The target was an RNase H type-1 domain-containing protein from Paniceae, possibly a single domain of it.

Target sequence: MELRGVRQQHNGFDAKGKNPACDSLVTGKHKAKEQEHSRWEPPKEGCMKINVDGAFDISSGEGGIGVTVRDATGTVQLTAWRYVRSGRDAEEVEAMACKEGLLLTAQWCQQNAILETDCSSMVCMLAKREDLRSHLKFIIDACQEAGDRLQEWKVVHTRRESNGVAHELAQLAKRTKHSAVWFFAAQMCVEQLIARECTLISD

Starting antibody Fv (VH and VL, each numbered sequentially): VH: QVQLQHSGGGLEQPGGSLRISCAASGFTPNVLLNSWVRQAPGKGLQWVSTIGEWPDMIHYADSVRGRFTVSRDTSKNMVYLQMNSLRVEDTALYYCVKFGLRDHFWGQGTLVTVSS VL: DIQMTQSPATLSVSPGETVTLSCRASQSVSRAVAWYRHKAGQAPMILVSGASNRASGAPARFSGSGYGTEFTLTITSLQSEDFAVYYCLQLFSYPYTFGQGTKVEVK

The predicted pose of the binder on its target:
Amino acid sequence: MELRGVRQQHNGFDAKGKNPACDSLVTGKHKAKEQEHSRWEPPKEGCMKINVDGAFDISSGEGGIGVTVRDATGTVQLTAWRYVRSGRDAEEVEAMACKEGLLLTAQWCQQNAILETDCSSMVCMLAKREDLRSHLKFIIDACQEAGDRLQEWKVVHTRRESNGVAHELAQLAKRTKHSAVWFFAAQMCVEQLIARECTLISD
Amino acid sequence: QVQLQHSGGGLEQPGGSLRISCAASGFTPNVLLNSWVRQAPGKGLQWVSTIGEWPDMIHYADSVRGRFTVSRDTSKNMVYLQMNSLRVEDTALYYCVKFGLRDHFWGQGTLVTVSS
Amino acid sequence: DIQMTQSPATLSVSPGETVTLSCRASQSVSRAVAWYRHKAGQAPMILVSGASNRASGAPARFSGSGYGTEFTLTITSLQSEDFAVYYCLQLFSYPYTFGQGTKVEVK
């Protein structure tokens, strides 16, 4: 399937909830326009959607993590951003973002969850559970441990354009060198984007 | 079943120190927001401190900042409150509390009395 | 600091009545409000989180509503165990703050 916003890596990954965007558009067409695929879509009832992103500055080695968790109505359950003082590379910060998203969701929500990342290598590594020789192995293992605290979870790829809230939070963390978790609320820098994503869904 | 078991507490003089603790069972280790809330005799509930998974999720009420230190031991599912430079107004029943999205869990409390 | 003001301070009612308790925040706390019932000699019991989400162990007669600065807890058909003190709590920003409490007592 070549919907740019929803791509599965092969390795045992099941996208039963695949990209809800395709289902919510309710067309029998398997090649929707890219603008339509680039929009964030809510999860199904009873499920939380975890959007994560990592930002990394190669010149300083600093980074940021952004997390948002929204329910089936698009309502924010939490947002978080974390400054990363020293990261090895961008992929490591992406892995850390996945770990933080799963931990916070398990800590706060304890429900079925879909983890969305725009990093396709993370989807592959998390789906395999056994790719041992990566320098990310310990972070990937920590993600699995955190996910085990949830009822059910899966990881899916999303387009960068559909991951804008997490992206902005990651940049906020890197820029400000500050970290926070907000429950039932979002930082002002992402409020308009969240509202736009919610409005486009409800209609 | 979820249980929060308090220990510590007791009588101390002004300027003294005490450490109180809370052990959890039936939880995934230290997942929820770990907090302390107190109730002075005849008064309402007052939040004291919170410690979460991240270093920047350690916060204190103004009345205890600089005197109390919250900490945790993830391997033992323990949360601690070190109370230094105690004052008479710190006399209260201290609850450990775990906050989550839908459910919040409270221990039965441990009494701390500060008097001459 | 965000102040949470509960009203009324005391409510005298009979069993079986329906009551509404109020909690006002000094500035917006979005939906980050919890309600507790606190009976003497017991730990507080969570009733509602996130302004309107009834807790797993809370009886169905409890419901919450509100957003921003105005919040209510409604108790339909009061039972004997509902004569207690009720607290609202904001979990929006540090320091987390409780209201001063509403005492619900038998008339």

All structures and binding changes were computed, not measured, and reflect how favorably each variant's modelled interface was judged.

The first mutant carried VH p.Asn34Met, at a CDR-H1 residue with no stable target contact. This variant was predicted to bind less strongly, and the starting design remained the parent. Met34 also made no stable contact, but the pose moved. CDR-H1 neighbors gained packing, while VH Leu101 lost its backbone hydrogen bond to target Trp108 and its packing on Cys109, suggesting an indirect cost.

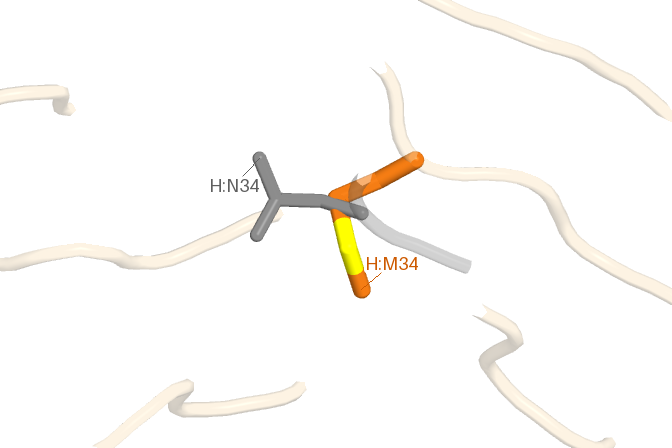
VH p.Asn34Met, with no target residue close enough to draw; close-ups show old side chains in gray, new ones in orange and target residues in blue. In every panel, a dashed line is a polar contact in that particular model; the text counts only contacts that most of the models share.

VL p.Ser30Glu replaced a CDR-L1 serine that hydrogen-bonded to the backbone of target Phe184. The edit was expected to lower affinity sharply and was dropped. No reliable pose emerged. A glutamate side chain cannot normally donate a hydrogen bond as serine does, and nearby target Glu191 may have repelled it.

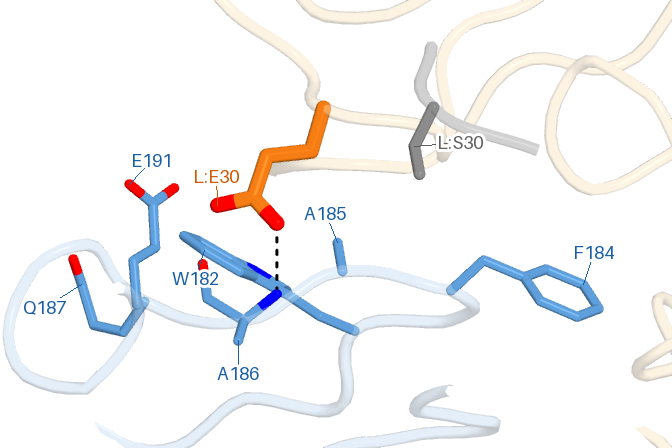
VL p.Ser30Glu with target Trp182, Phe184, Ala185 and Glu191.

VH p.Val31Ile enlarged a CDR-H1 residue that only grazed target Gln107. Predicted binding was about steady, and the parent was kept. In a shifted pose, Ile31 merely brushed target Arg149, so the extra carbon apparently found nothing to pack against.

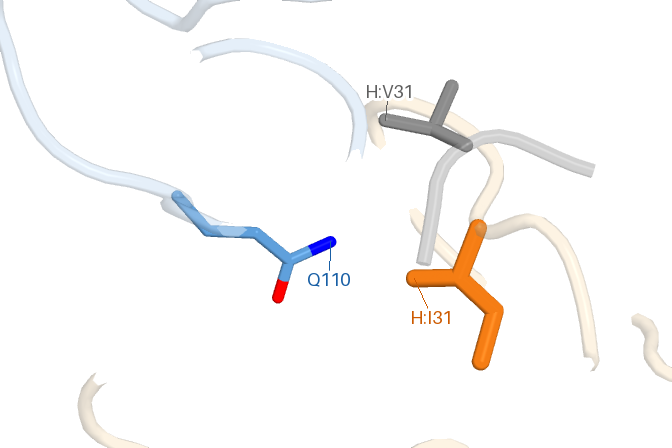
VH p.Val31Ile with target Gln110, the old binder laid onto the new pose.

VH p.Trp54Tyr changed a CDR-H2 residue that packed on target Arg82, Glu100, Leu104 and Val181 and hydrogen-bonded to Glu100. The variant was predicted to bind more strongly and became the parent. Tyr54 kept all of these contacts except Leu104. Its smaller ring and hydroxyl may have suited the charged Arg82 and Glu100 better, though the contacts alone did not explain the gain.

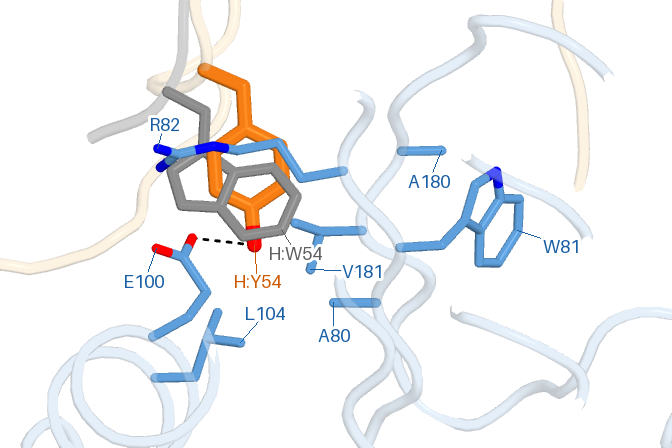
VH p.Trp54Tyr with target Arg82, Glu100, Leu104 and Val181.

VL p.Gly50Thr added a side chain in CDR-L2, where glycine lightly touched target Phe184. It was expected to reduce affinity greatly and was discarded. The complex could not be modelled with confidence. A branched side chain may have crowded Phe184 or strained a loop that relied on glycine's flexibility.

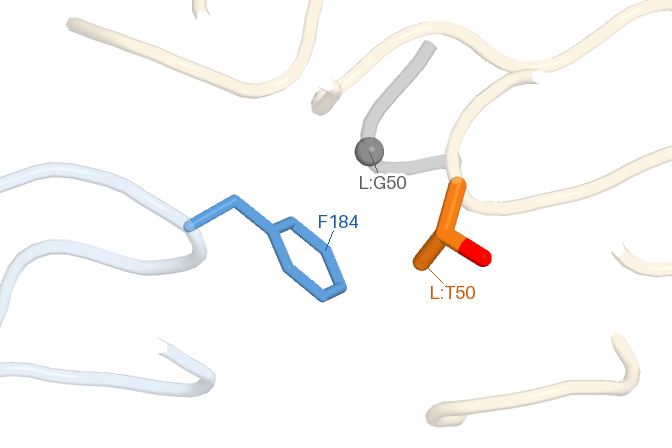
VL p.Gly50Thr with target Phe184.

VL p.Phe92Leu removed a CDR-L3 ring that rested on target Trp182 and Ala185. Predicted binding hardly changed, and the parent stayed. Leu92 lost Ala185 but still packed on Trp182 and made a backbone hydrogen bond to it. As the pose shifted, VH Leu32 reached target Trp108 and VH Met57 reached Val181. The ring therefore seemed dispensable.

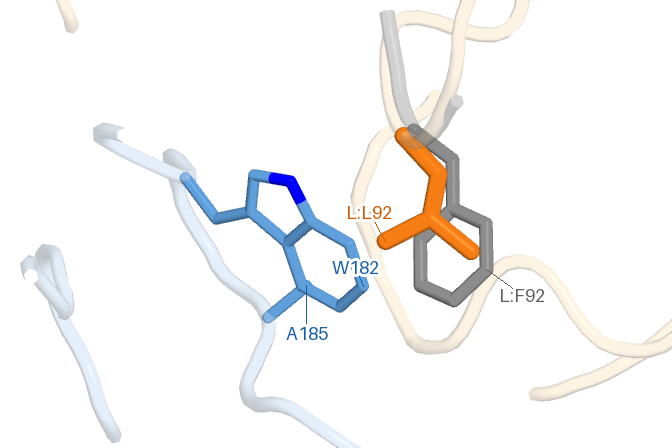
VL p.Phe92Leu with target Trp182 and Ala185.

The next mutant combined VH p.Val31Tyr + p.Leu33Phe + p.Phe99Tyr. In the parent, Val31 packed on target Leu104 and Leu33 on Phe183, while Phe99 in CDR-H3 skimmed Phe183. This variant was computed to bind more strongly, and all three edits were carried forward.

In the new pose, Tyr31 made a backbone-to-backbone hydrogen bond with target Gln107, Phe33 packed on both Trp108 and Phe183, and Tyr99 grazed Trp108. VH Leu32 packed on Gln107, VH Glu53 hydrogen-bonded to it, and VH Met57 packed on Val181. An aromatic ring bridging the target's helix and strand was a plausible benefit, but no single edit could be credited.

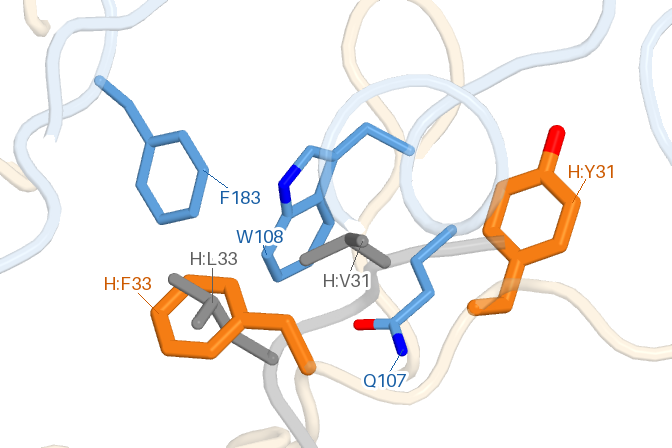
VH p.Val31Tyr + p.Leu33Phe with target Gln107, Trp108 and Phe183, the old binder laid onto the new pose.

VH p.Phe33Tyr + VL p.Gly50Ala + VL p.Phe92Ile altered the ring on target Trp108 and Phe183, the glycine beside Phe184, and the ring on Ala185. The set was expected to lower affinity steeply and was rejected. It gave no trustworthy pose. A hydroxyl among the target's aromatics or a side chain at VL 50 could have been responsible, but their effects could not be separated.

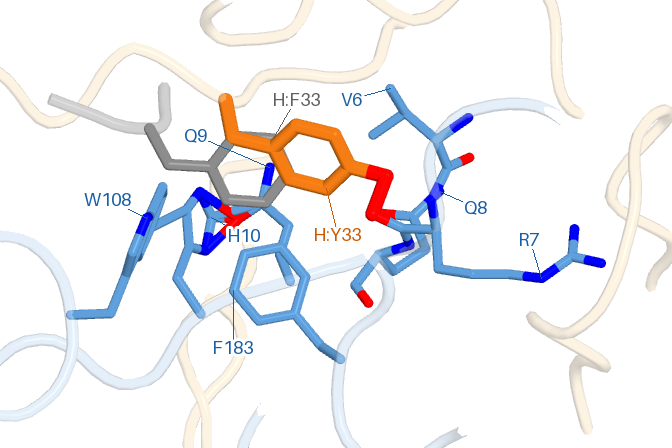
VH p.Phe33Tyr with target Trp108, Phe183 and the stretch from Val6 to His10.

VH p.Glu53Gln + VH p.Asp56Glu + VL p.Ser49Trp came next. In CDR-H2, Glu53 hydrogen-bonded to target Gln107, and Asp56 formed a salt bridge with Arg82 and packed on Ser179. Framework Ser49 barely reached Phe184. Predicted binding was much lower, and the parent was retained.

The pose moved, leaving Gln53 only brushing target Leu103 and Leu104, and Glu56 on Ser179 without the salt bridge. Trp49 packed on Gln77 and Phe184. The lost polar links likely outweighed this packing, although the bulky tryptophan may itself have displaced them.

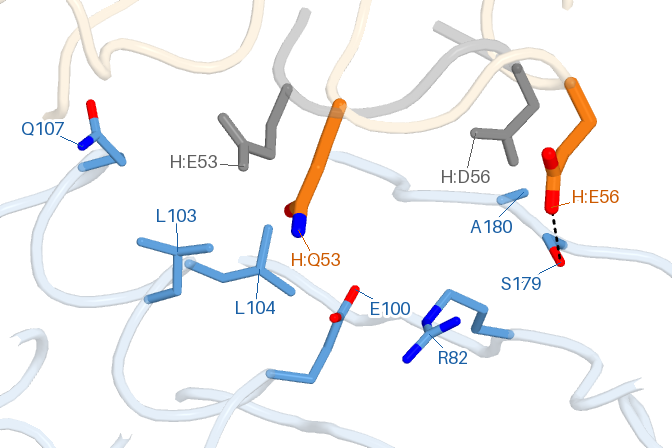
VH p.Glu53Gln + p.Asp56Glu with target Arg82, Leu103, Leu104, Gln107 and Ser179.

VH p.Tyr31Asn + VH p.Phe33Asp + VL p.Ser30Gln changed the residue backbone-bonded to target Gln107, the ring on Trp108 and Phe183, and the serine that bonded to Phe184 and packed on Ala185. The variant was predicted to bind less strongly and was set aside.

In a shifted pose, Asn31 and Asp33 kept only glancing contacts, and the links from VH Glu53 to target Gln107 and VH Asp56 to Arg82 disappeared. Gln30 stayed on Ala185 and hydrogen-bonded to Glu191 and the Ala186 backbone. These bonds and some new packing elsewhere apparently could not offset the losses, and a charged aspartate was probably ill suited to the aromatic patch.

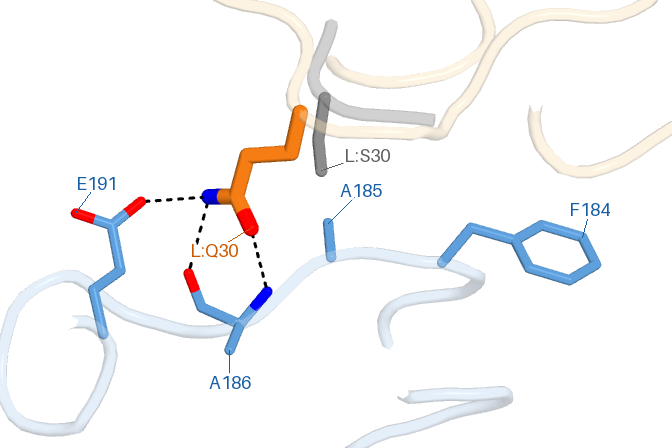
VL p.Ser30Gln with target Phe184, Ala185, Ala186 and Glu191.

VH p.Thr28Ile + p.Met57Ile + p.Tyr99His involved one residue in each VH loop. Thr28 grazed target Gln110, Met57 packed on Val181, and Tyr99 grazed Trp108. The combination was expected to weaken affinity greatly and was not kept. No dependable pose was found. Met57 had the firmest contact to lose, but the cause remained unresolved.

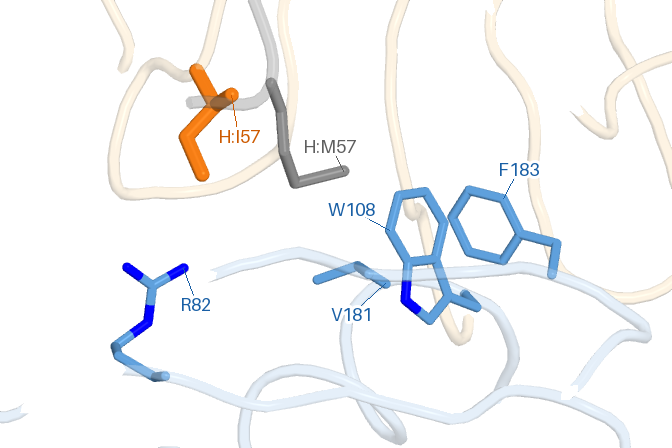
VH p.Met57Ile with target Arg82, Trp108, Val181 and Phe183, the variant laid onto the parent's pose.

VH p.Tyr54Thr + VH p.Tyr99Phe + VL p.Ser30Ile replaced the tyrosine on target Arg82 and Glu100, the tyrosine near Trp108, and the serine on Phe184 and Ala185. Predicted binding was far lower, so the parent stood. The pose was too uncertain to read. Threonine was probably too short to stand in for Tyr54, and isoleucine lacked serine's hydroxyl, so either could have contributed.

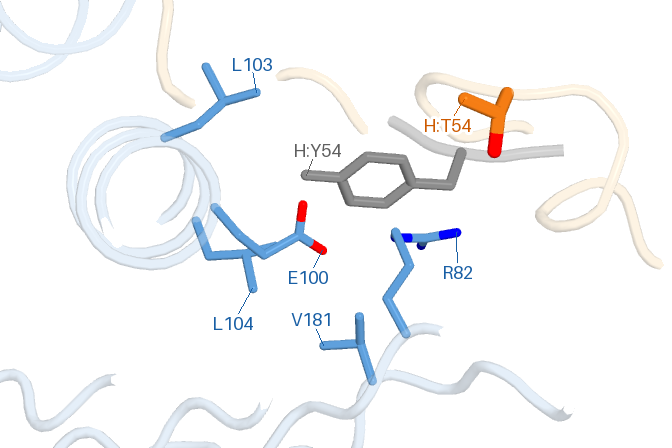
VH p.Tyr54Thr with target Arg82, Glu100, Leu103, Leu104 and Val181, the variant laid onto the parent's pose.

VH p.Leu32Tyr changed the CDR-H1 leucine that packed on target Gln107. The variant was computed to bind less strongly and was dropped. Tyr32 found no lasting contact. VH Tyr31 took over packing on Gln107, but the VH Glu53 hydrogen bond and VH Asp56 salt bridge were lost. The larger ring seemed to fit poorly and unsettle CDR-H2.

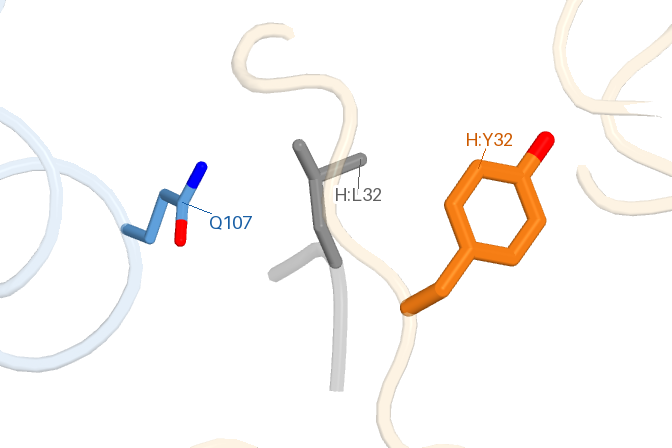
VH p.Leu32Tyr with target Gln107.

VH p.Gly100Ser altered a CDR-H3 glycine in slight contact with target Trp108. It was expected to leave affinity essentially intact and was not adopted. Ser100 touched Trp108 just as lightly, and VH Tyr31 gained packing on Gln107. There appeared to be room for a small side chain, but little to gain from it.

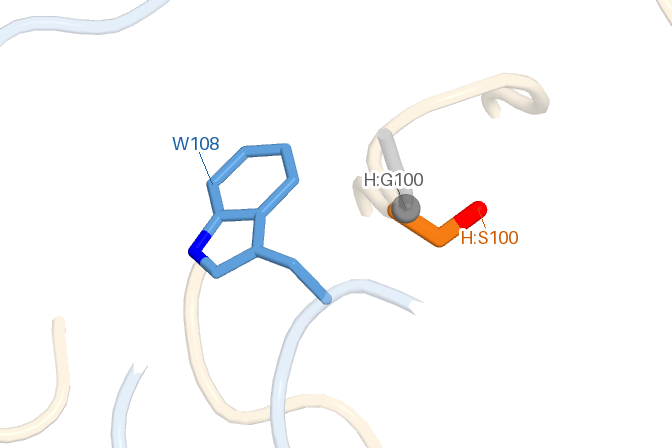
VH p.Gly100Ser with target Trp108.

VH p.Phe33Val shrank the residue spanning target Trp108 and Phe183. Predicted binding fell sharply, and Phe33 was retained. Val33 still packed on Trp108 but no longer on Phe183, and VH Glu53 lost its hydrogen bond to Gln107. This single edit suggested that the position needed enough reach to engage both aromatics.

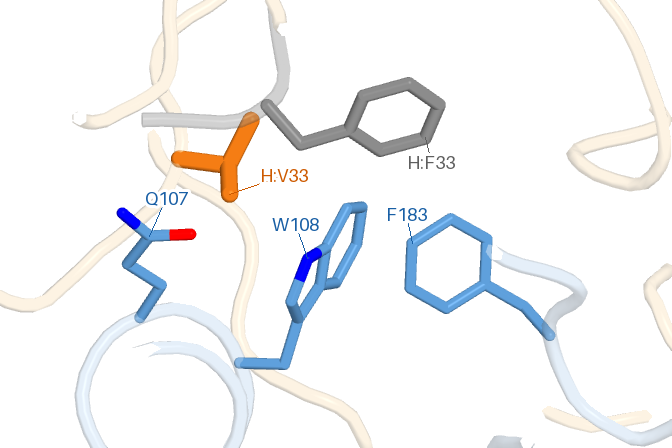
VH p.Phe33Val with target Gln107, Trp108 and Phe183.

VL p.Gly50Thr was tried on the current parent, where the glycine still grazed target Phe184. The variant was predicted to bind far less strongly and was discarded. Once again no credible pose formed, which pointed to a local constraint that the intervening VH edits had not relieved.

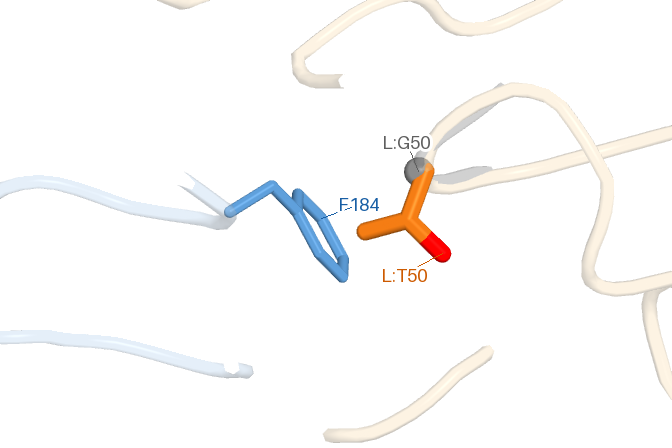
VL p.Gly50Thr with target Phe184, the variant laid onto the parent's pose.

VH p.Leu101Met changed a CDR-H3 residue that packed on target Gln77, Trp108 and Phe184 and shared a backbone hydrogen bond with Trp108. The edit was expected to raise affinity and was kept. Met101 preserved those contacts and also reached Met48 and Cys109. Its longer, flexible side chain likely filled this largely hydrophobic pocket more completely.

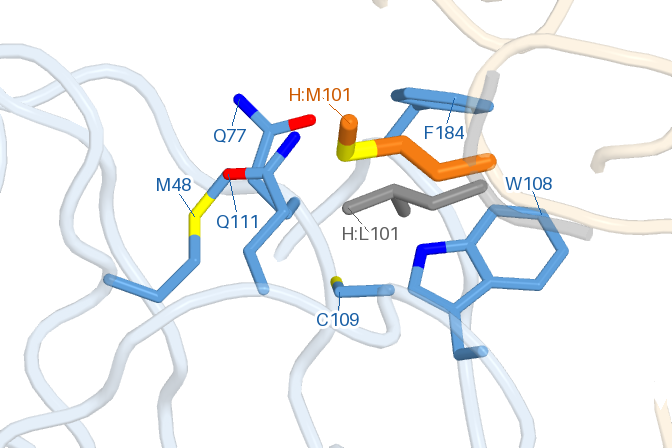
VH p.Leu101Met with target Met48, Gln77, Trp108, Cys109 and Phe184.

That mutant was the best overall, carrying VH p.Val31Tyr + p.Leu33Phe + p.Trp54Tyr + p.Phe99Tyr + p.Leu101Met with VL unchanged. Its interface was modelled with confidence, and its predicted binding was far stronger than the starting design's.

Final sequence: VH: QVQLQHSGGGLEQPGGSLRISCAASGFTPNYLFNSWVRQAPGKGLQWVSTIGEYPDMIHYADSVRGRFTVSRDTSKNMVYLQMNSLRVEDTALYYCVKYGMRDHFWGQGTLVTVSS VL: DIQMTQSPATLSVSPGETVTLSCRASQSVSRAVAWYRHKAGQAPMILVSGASNRASGAPARFSGSGYGTEFTLTITSLQSEDFAVYYCLQLFSYPYTFGQGTKVEVK

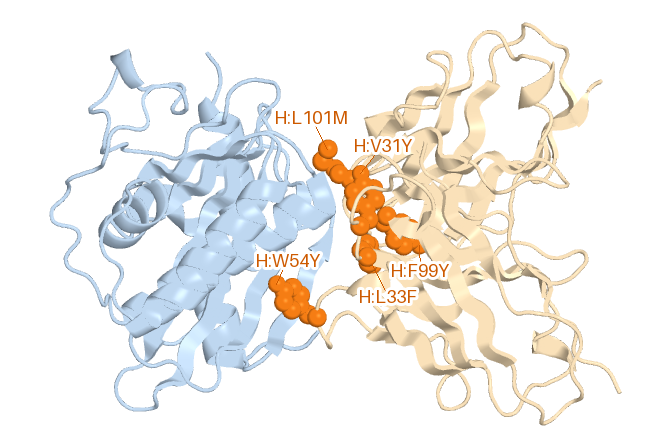
The whole final complex, with the target pale blue, the binder pale orange and side chains that differ from the start as orange spheres.

The predictions favored hydrophobic side chains with enough reach around target Trp108: phenylalanine at VH 33 to span Trp108 and Phe183, and methionine at VH 101 to extend toward Met48 and Cys109 while keeping the backbone bond to Trp108. VH Leu32 on Gln107 and VH Met57 on Val181 added packing, and VH Tyr31 ended up against Gln110.

On the more polar side of the site, they favored tyrosine at VH 54 against target Arg82 and Glu100. The best design also kept VH Glu53 bonded to Gln107 and VH Asp56 paired with Arg82, links that were lost in several mutants predicted to bind more weakly. Around target Phe184, the models favored a small hydrogen-bond donor at VL 30 and glycine at VL 50. VL Arg31, never varied, packed on target Thr75 and Phe184 and bonded to the backbones of Val76 and Phe184.

VL 92 tolerated leucine and VH 100 tolerated serine. The single edits the predictions argued against were valine at VH 33, tyrosine at VH 32, methionine at VH 34, glutamate at VL 30 and threonine at VL 50.